Scientist: The target is a DUF2695 domain-containing protein from Bacteria, and the binder is a nanobody.
Target sequence: MPLSRELFFDLFDFLDVELEYQACQDDFLLTRTFLEEHNVDVETVRDFLEANGAYCDCEVLFNVAERFEE
Starting nanobody, numbered sequentially from its first residue: DVQLVESGGGSVQAGGSLRLSCAASGKLSDIFAVGWFRQAPGKEREGVAAGVVSEDRFYYADSVKGRFTVSLDNAENTVYLQMNSLKPEDTALYYCAASTGRSRKLGVPSVYAYWGQGTQVTVSS

Predicted starting complex, target first:
Amino acid sequence: MPLSRELFFDLFDFLDVELEYQACQDDFLLTRTFLEEHNVDVETVRDFLEANGAYCDCEVLFNVAERFEE
Amino acid sequence: DVQLVESGGGSVQAGGSLRLSCAASGKLSDIFAVGWFRQAPGKEREGVAAGVVSEDRFYYADSVKGRFTVSLDNAENTVYLQMNSLKPEDTALYYCAASTGRSRKLGVPSVYAYWGQGTQVTVSS
């Protein structure tokens, strides 16, 4: 995994809040914003996100977050 | 309280189509989000499609993108799942779900407080 499980859960919580205030732009804008705050280049995570069916911020929440829930 | 009743399941050959319906007992405008989930025997329940009702946009599992489409009929308080190009791996019990919260983690079953009884979809090769 390109990030720790804890950091992935923090990402999902960040997106959950931010998408109340800004519509998804069909890209990784908010995901990139979060990762840059944590000194992570989105390109190191992109292949993992796309392999799990996410091509935008909303799809990270729909398709990737599900993989981490028990 | 919201009650959800699914219908439209059945048996179909691979490549076929089915349309599932989910009738809600209240107004869809009082619901934040709707989702479709499915569970095959021996597997965990998984998200198929979901969206925030007011936003007229839906998200899909990668395995169903381009084949499945969600639509809403606010006049009939009904959510639909149009399933095209069905494959044997789509065989499952399909559930409609609704949330009155505000979480956008819509692929996570625990986000949804209201669930239908499920309708069986069987796709034969």
């Amino acid at each position: 995994m390109p990030l720790s499980r804890e950091l992935f859960f923090d990402l999902f919580d960040f997106l959950d809040v931010e998408l109340e205030y800004q519509a998804c732009q069909d890209d990784f804008l908010l995901t990139r914003t979060f990762l840059e705050e944590h000194n992570v280049d989105v390109e190191t995570v992109r292949d993992f996100l796309e392999a799990n069916g996410a091509y935008c911020d909303c799809e990270v929440l729909f398709n990737v977050a599900e993989r981490f829930e028990e | 309280d919201v009650q959800l009743v699914e219908s439209g399941g059945g048996s179909v050959q691979a490549g076929g189509s089915l349309r599932l319906s989910c009738a809600a007992s209240g107004k869809l405008s009082d619901i934040f989000a709707v989702g479709w989930f499915r569970q095959a025997p021996g597997k965990e329940r998984e998200g198929v499609a979901a969206g925030v009702v007011s936003e007229d946009r839906f998200y899909y599992a990668d395995s169903v993108k381009g084949r499945f489409t969600v639509s809403l009929d606010n006049a009939e308080n009904t959510v639909y799942l149009q399933m095209n190009s069905l494959k044997p791996e789509d065989t499952a019990l399909y559930y409609c779900a609704a949330s009155t919260g505000r979480s956008r983690k819509l692929g996570v079953p625990s986000v949804y407080a209201y669930w239908g009884q499920g309708t069986q979809v069987t796709v034969s090769s």
All structures here are computed, and so is every verdict on whether a change helps, hurts or leaves binding alone; nothing has been measured. The first candidate changes CDR3, arginine 104 to tyrosine. How does it compare with the parent, which for now is the starting design?

Colleague: It is expected to reduce affinity greatly, so the parent stays. In the parent, the backbone of Arg104 hydrogen-bonds the target's Asp16, and its side chain packs against the target's Leu19. With Tyr104 the model no longer settles on a trustworthy placement. Tyrosine lacks arginine's positive charge, which probably matters beside the acidic Asp16 and Glu20 of the target.

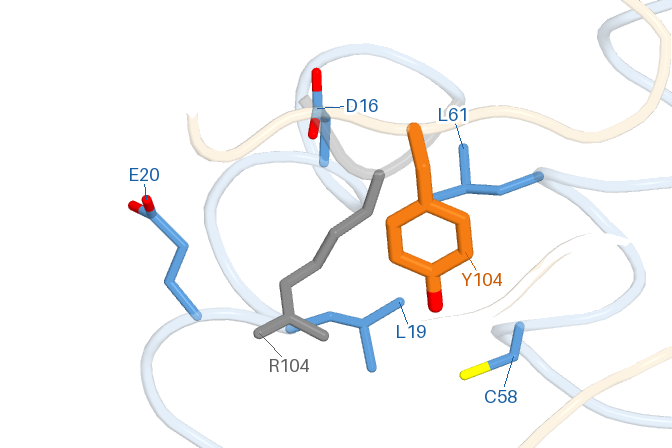
Tyr104 (orange) replaces Arg104 (gray), laid onto the parent's pose, with target residues Asp16, Leu19, Glu20, Cys58 and Leu61 in blue. The close-ups each come from a single predicted structure, whose polar contacts are dashed; the text goes by what most predictions agree on, which may be fewer bonds.

Scientist: At the same position, what about arginine 104 to leucine?

Colleague: The modelled interaction gets weaker, though not drastically, and the parent is kept. Leu104 retains both listed contacts: the backbone hydrogen bond to the target's Asp16 and the packing on its Leu19. What goes missing is the positive charge, a likely reason for the loss.

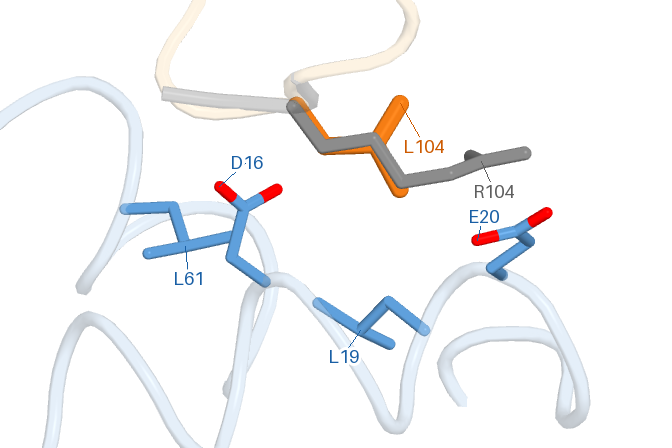
Arginine 104 to leucine, with target residues Asp16, Leu19, Glu20 and Leu61.

Scientist: The next candidate moves one residue back in CDR3: serine 103 to histidine.

Colleague: A large predicted loss of affinity, so the change is dropped. Ser103 hydrogen-bonds the target's Asp16 in the parent. With His103, no reliable arrangement of the two proteins emerges. Histidine can also hydrogen-bond, so its greater bulk is the likelier problem.

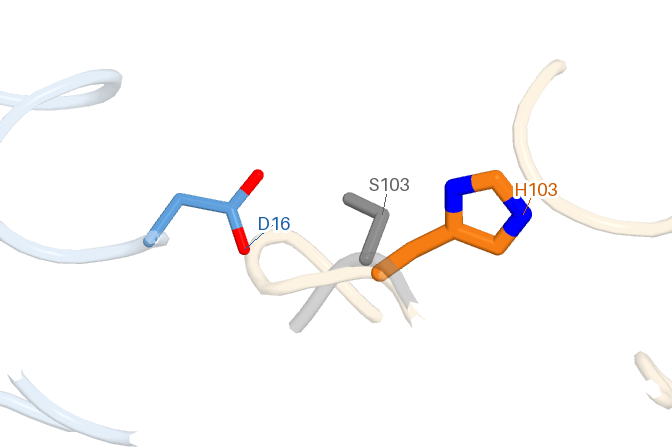
Serine 103 to histidine, laid onto the parent's pose, with target residue Asp16.

Scientist: Back at 104, arginine 104 to serine?

Colleague: Affinity is expected to fall sharply, and the parent remains. The model loses confidence in how the nanobody sits, so there are no new contacts to interpret. Serine is short and uncharged, and presumably cannot replace arginine's reach over Leu19 or its charge near the target's acids.

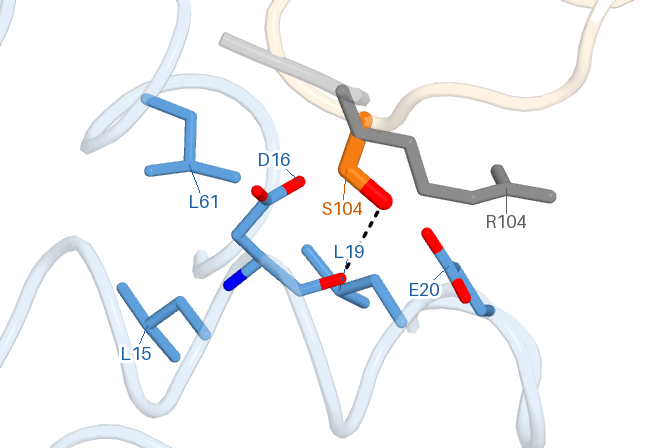
Arginine 104 to serine, with target residues Leu15, Asp16, Leu19, Glu20 and Leu61.

Scientist: And glycine 107 to phenylalanine, also in CDR3?

Colleague: This one makes the modelled interaction much weaker; the parent is unchanged. Gly107 has only light contact with the target's Leu61, Phe62 and Glu66. Phe107 leaves the complex without a dependable predicted pose. A large aromatic ring probably doesn't fit where glycine had no side chain at all.

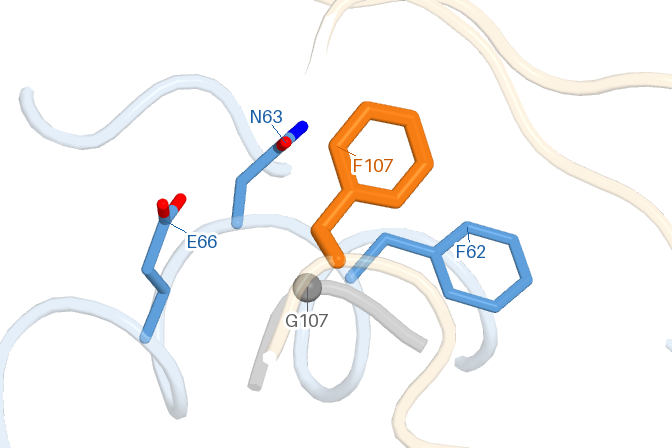
Glycine 107 to phenylalanine, with target residues Phe62, Asn63 and Glu66.

Scientist: Does arginine 104 to methionine behave differently from the other changes there?

Colleague: It is expected to reduce affinity by a wide margin, and it is not carried forward. Methionine is long and flexible, yet the predicted binding mode becomes uncertain. Length without charge seems not to be enough at this spot.

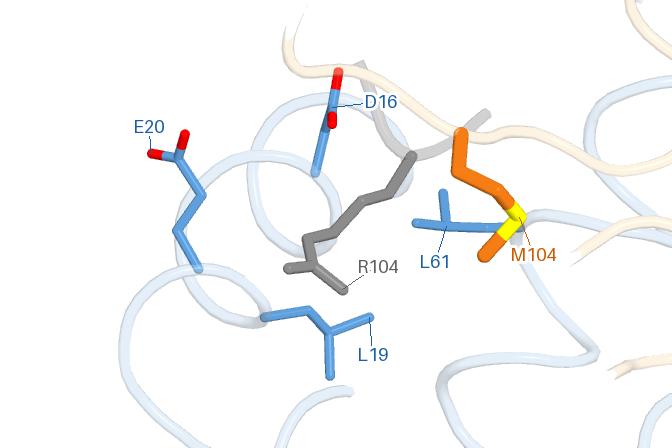
Arginine 104 to methionine, laid onto the parent's pose, with target residues Asp16, Leu19, Glu20 and Leu61.

Scientist: Then arginine 104 to phenylalanine?

Colleague: Much weaker in the model, so Arg104 stays. As with tyrosine, the confident placement disappears. Phenylalanine could in principle pack on the target's Leu19, but it too lacks the positive charge.

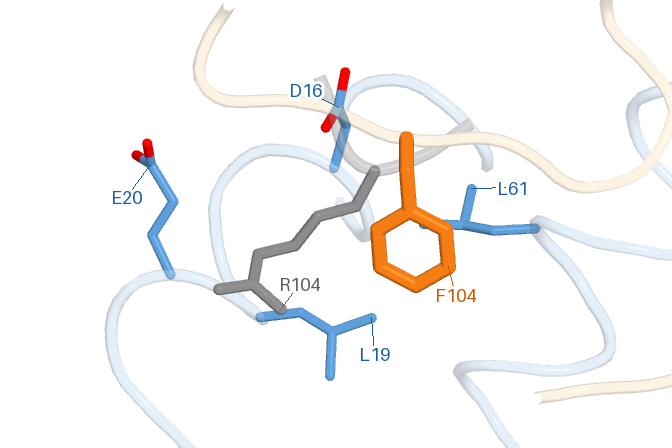
Arginine 104 to phenylalanine, laid onto the parent's pose, with target residues Asp16, Leu19, Glu20 and Leu61.

Scientist: Towards the end of CDR3, the next candidate has valine 108 to arginine.

Colleague: The modelled interaction gets stronger, and this candidate becomes the new parent. Val108 packed on the target's Ala65 and Glu69. The side chain of Arg108 instead hydrogen-bonds the backbone of Ala65 and forms a salt bridge with the target's Glu70. Elsewhere, the nanobody's Arg57 gains a hydrogen bond to the backbone of the target's Cys24, while the backbone hydrogen bond from Gly47 to the target's Glu66 is lost. A positive charge probably suits this acidic end of the target better than a small hydrophobic group.

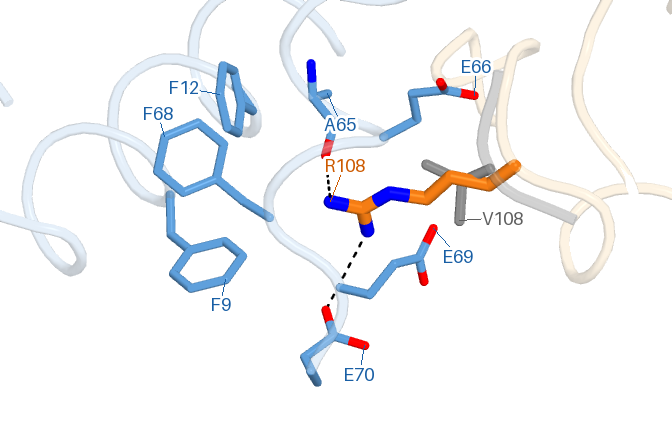
Valine 108 to arginine, with target residues Phe9, Phe12, Ala65, Glu66, Phe68, Glu69 and Glu70.

Scientist: With Arg108 in place, what does serine 103 to arginine do?

Colleague: It is expected to cut affinity heavily, and the parent holds. Ser103's hydrogen bond to the target's Asp16 has no confident replacement, because the pose itself becomes unreliable. Opposite charges should attract here, so size is again the plausible obstacle, as with histidine.

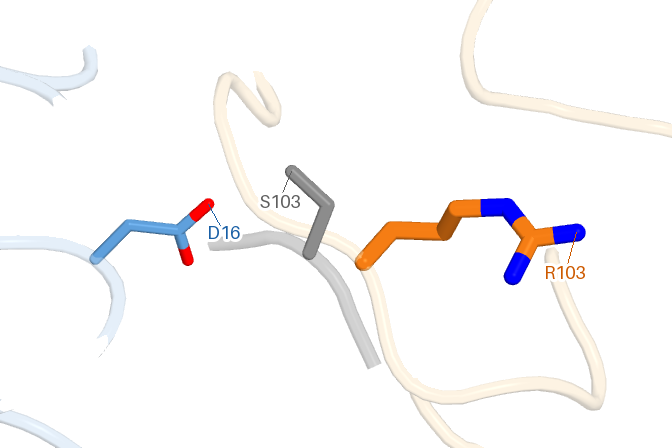
Serine 103 to arginine, laid onto the parent's pose, with target residue Asp16.

Scientist: Over in CDR2, arginine 57 to asparagine?

Colleague: Affinity is predicted to drop, so Arg57 is retained. In the parent, its side chain makes a salt bridge with the target's Asp26 and a hydrogen bond to the backbone of Cys24. Asn57 keeps no steady contact with the target. Asparagine is shorter and uncharged, so it cannot form that salt bridge.

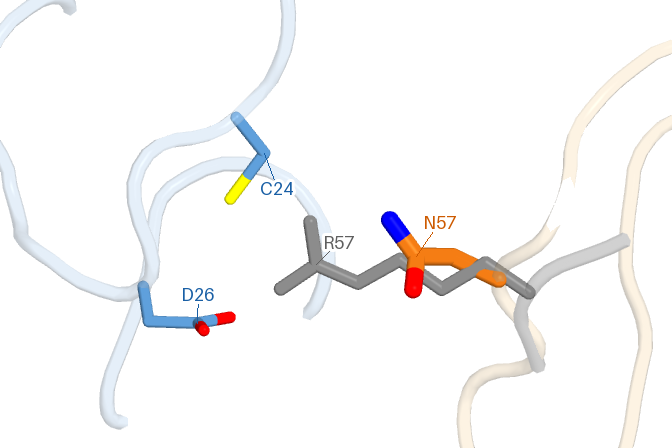
Arginine 57 to asparagine, with target residues Cys24 and Asp26.

Scientist: Serine 103 to asparagine is a smaller step than the earlier changes at that position. How does it fare?

Colleague: The modelled interaction weakens, but less severely than with histidine or arginine, and the parent stays. Asn103 only grazes the target's Asp16, without the hydrogen bond Ser103 makes. Nearby, the nanobody's Lys105 swaps its packing on Asp16 for a salt bridge with it, which evidently does not make up the difference. Even this modest increase in size may be unwelcome.

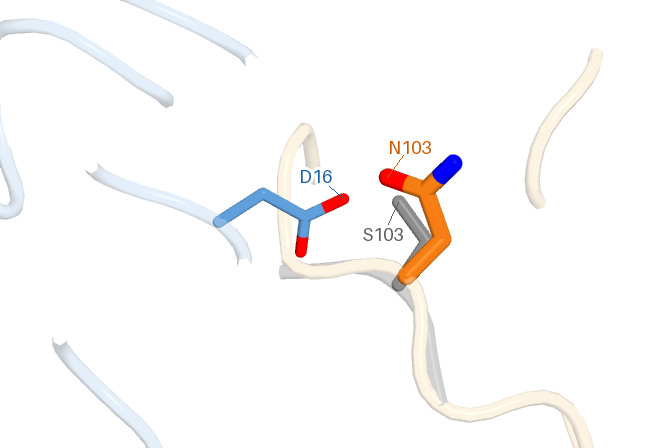
Serine 103 to asparagine, with target residue Asp16.

Scientist: What if the charge at 104 is kept, with arginine 104 to lysine?

Colleague: It is still expected to reduce affinity, so arginine remains. Lys104 preserves the backbone hydrogen bond to the target's Asp16 and the packing on Leu19, and its side chain even adds a hydrogen bond to the backbone of Leu19. The contacts do not explain the loss. Positive charge alone, it seems, does not reproduce what arginine offers.

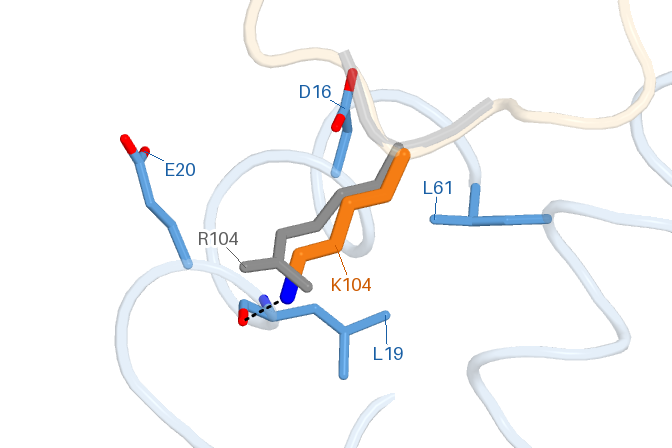
Arginine 104 to lysine, with target residues Asp16, Leu19, Glu20 and Leu61.

Scientist: The reverse swap next door, then: lysine 105 to arginine.

Colleague: That is expected to enhance affinity, and the parent now carries Arg105 as well as Arg108. Lys105 packed on the target's Phe12 and Asp16 and had a salt bridge with Asp13. Arg105 gives those up for a salt bridge with the target's Glu70. Arg108 gains a salt bridge with Glu66 and loses its hydrogen bond to the backbone of Ala65. Contacts are traded rather than simply added; the gain may come from two arginines sharing this acidic patch.

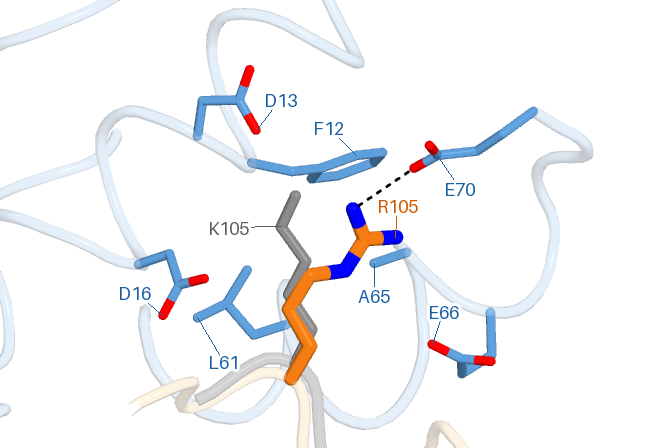
Lysine 105 to arginine, with target residues Phe12, Asp13, Asp16, Leu61, Ala65, Glu66 and Glu70.

Scientist: In CDR2, tyrosine 59 to tryptophan?

Colleague: The modelled interaction becomes much weaker, and Tyr59 is kept. Yet the contacts grow: Tyr59 packs on the target's Cys58 and Phe62, whereas Trp59 also reaches Cys24, Cys56 and Glu59. Arg105 gains a salt bridge with the target's Asp16, while Arg108 loses its own with Glu66. That lost bridge may contribute, but the contacts don't account for so large a drop.

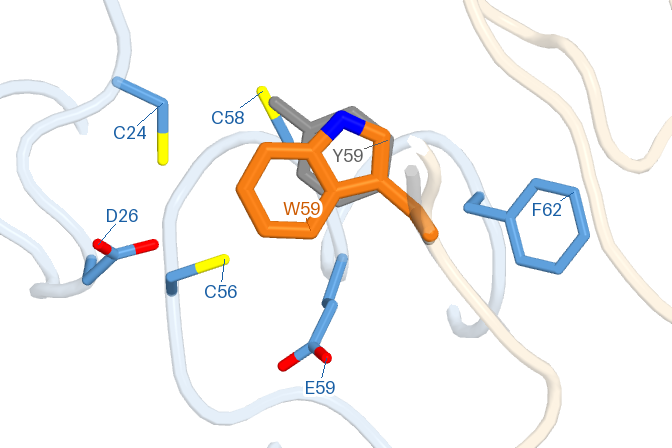
Tyrosine 59 to tryptophan, with target residues Cys24, Asp26, Cys56, Cys58, Glu59 and Phe62.

Scientist: And alanine 50 to proline, also in CDR2?

Colleague: A steep predicted fall in affinity; the parent is unaltered. Ala50 packs on the target's Phe62, and with Pro50 the model finds no pose it can stand behind. Proline's rigid ring restricts the backbone, which could disturb the loop.

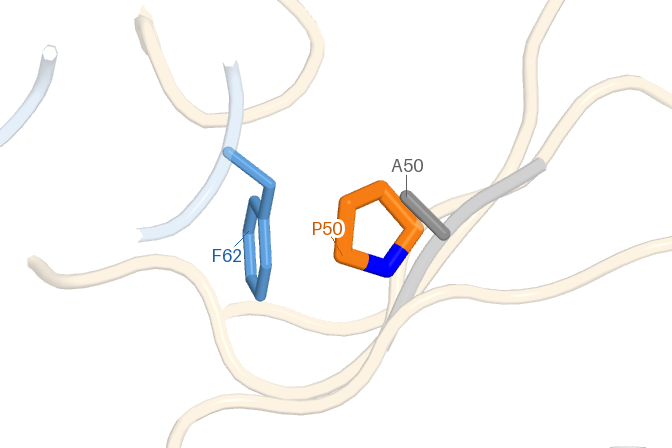
Alanine 50 to proline, with target residue Phe62.

Scientist: Now tyrosine 59 to valine.

Colleague: It is expected to enhance affinity, so Val59 joins Arg105 and Arg108 in the parent. Val59 still packs on the target's Cys58 and Phe62 and adds Glu59. The nanobody's Arg104 also comes to pack on the target's Glu20. A compact hydrophobic side chain probably suits this surface better than a large aromatic one.

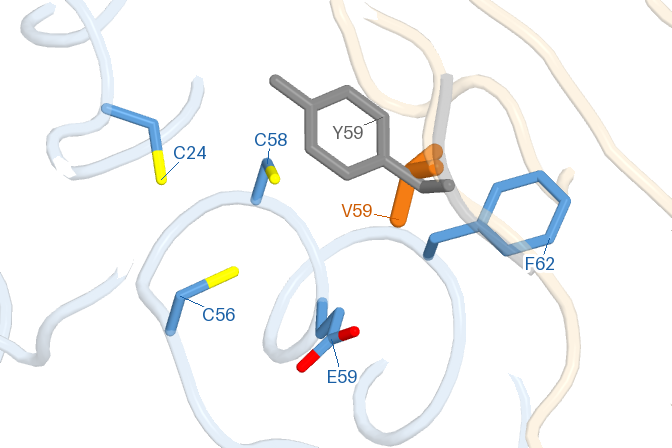
Tyrosine 59 to valine, with target residues Cys24, Cys56, Cys58, Glu59 and Phe62.

Scientist: Which design do the predictions rank best overall?

Colleague: The one combining valine 108 to arginine, lysine 105 to arginine and tyrosine 59 to valine. Its modelled interaction is far stronger than the starting design's, with a confident predicted interface.
Best design: DVQLVESGGGSVQAGGSLRLSCAASGKLSDIFAVGWFRQAPGKEREGVAAGVVSEDRFVYADSVKGRFTVSLDNAENTVYLQMNSLKPEDTALYYCAASTGRSRRLGRPSVYAYWGQGTQVTVSS

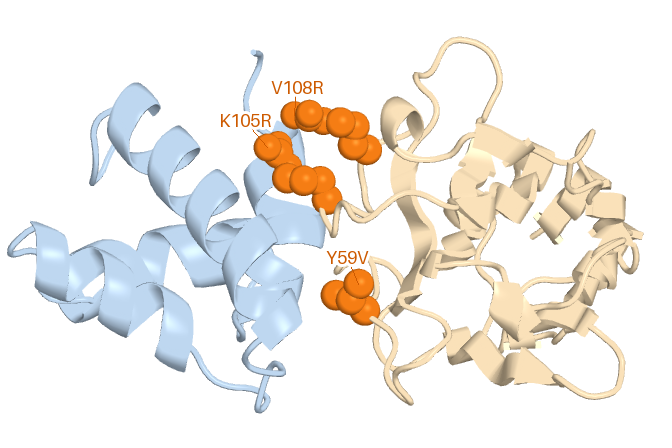
The whole final complex, with the target in pale blue, the nanobody in pale orange and the side chains that differ from the start as orange spheres.

Scientist: So what does this target want from a binder?

Colleague: The predictions favor positive charge against its acidic surface. In the final model, Arg105 and Arg108 both form salt bridges with the target's Glu66 and Glu70, Arg57 pairs with Asp26, and Arg102 with Glu20. Arg105 was tested only with Arg108 already present, so its benefit may depend on that partner.

Position 104 favors arginine specifically: every uncharged replacement looks worse, and so does lysine. Position 103 favors small serine beside Asp16, since asparagine, histidine and arginine all lose ground. At 59, a compact hydrophobic residue facing Cys58 and Phe62 is preferred to tyrosine, and tryptophan is best avoided.

The single tests at 50 and 107 advise against proline and phenylalanine respectively, leaving alanine and glycine as the safer choices. More contact is not a reliable guide by itself: Trp59 and Lys104 both add contacts, and both are predicted to bind less well.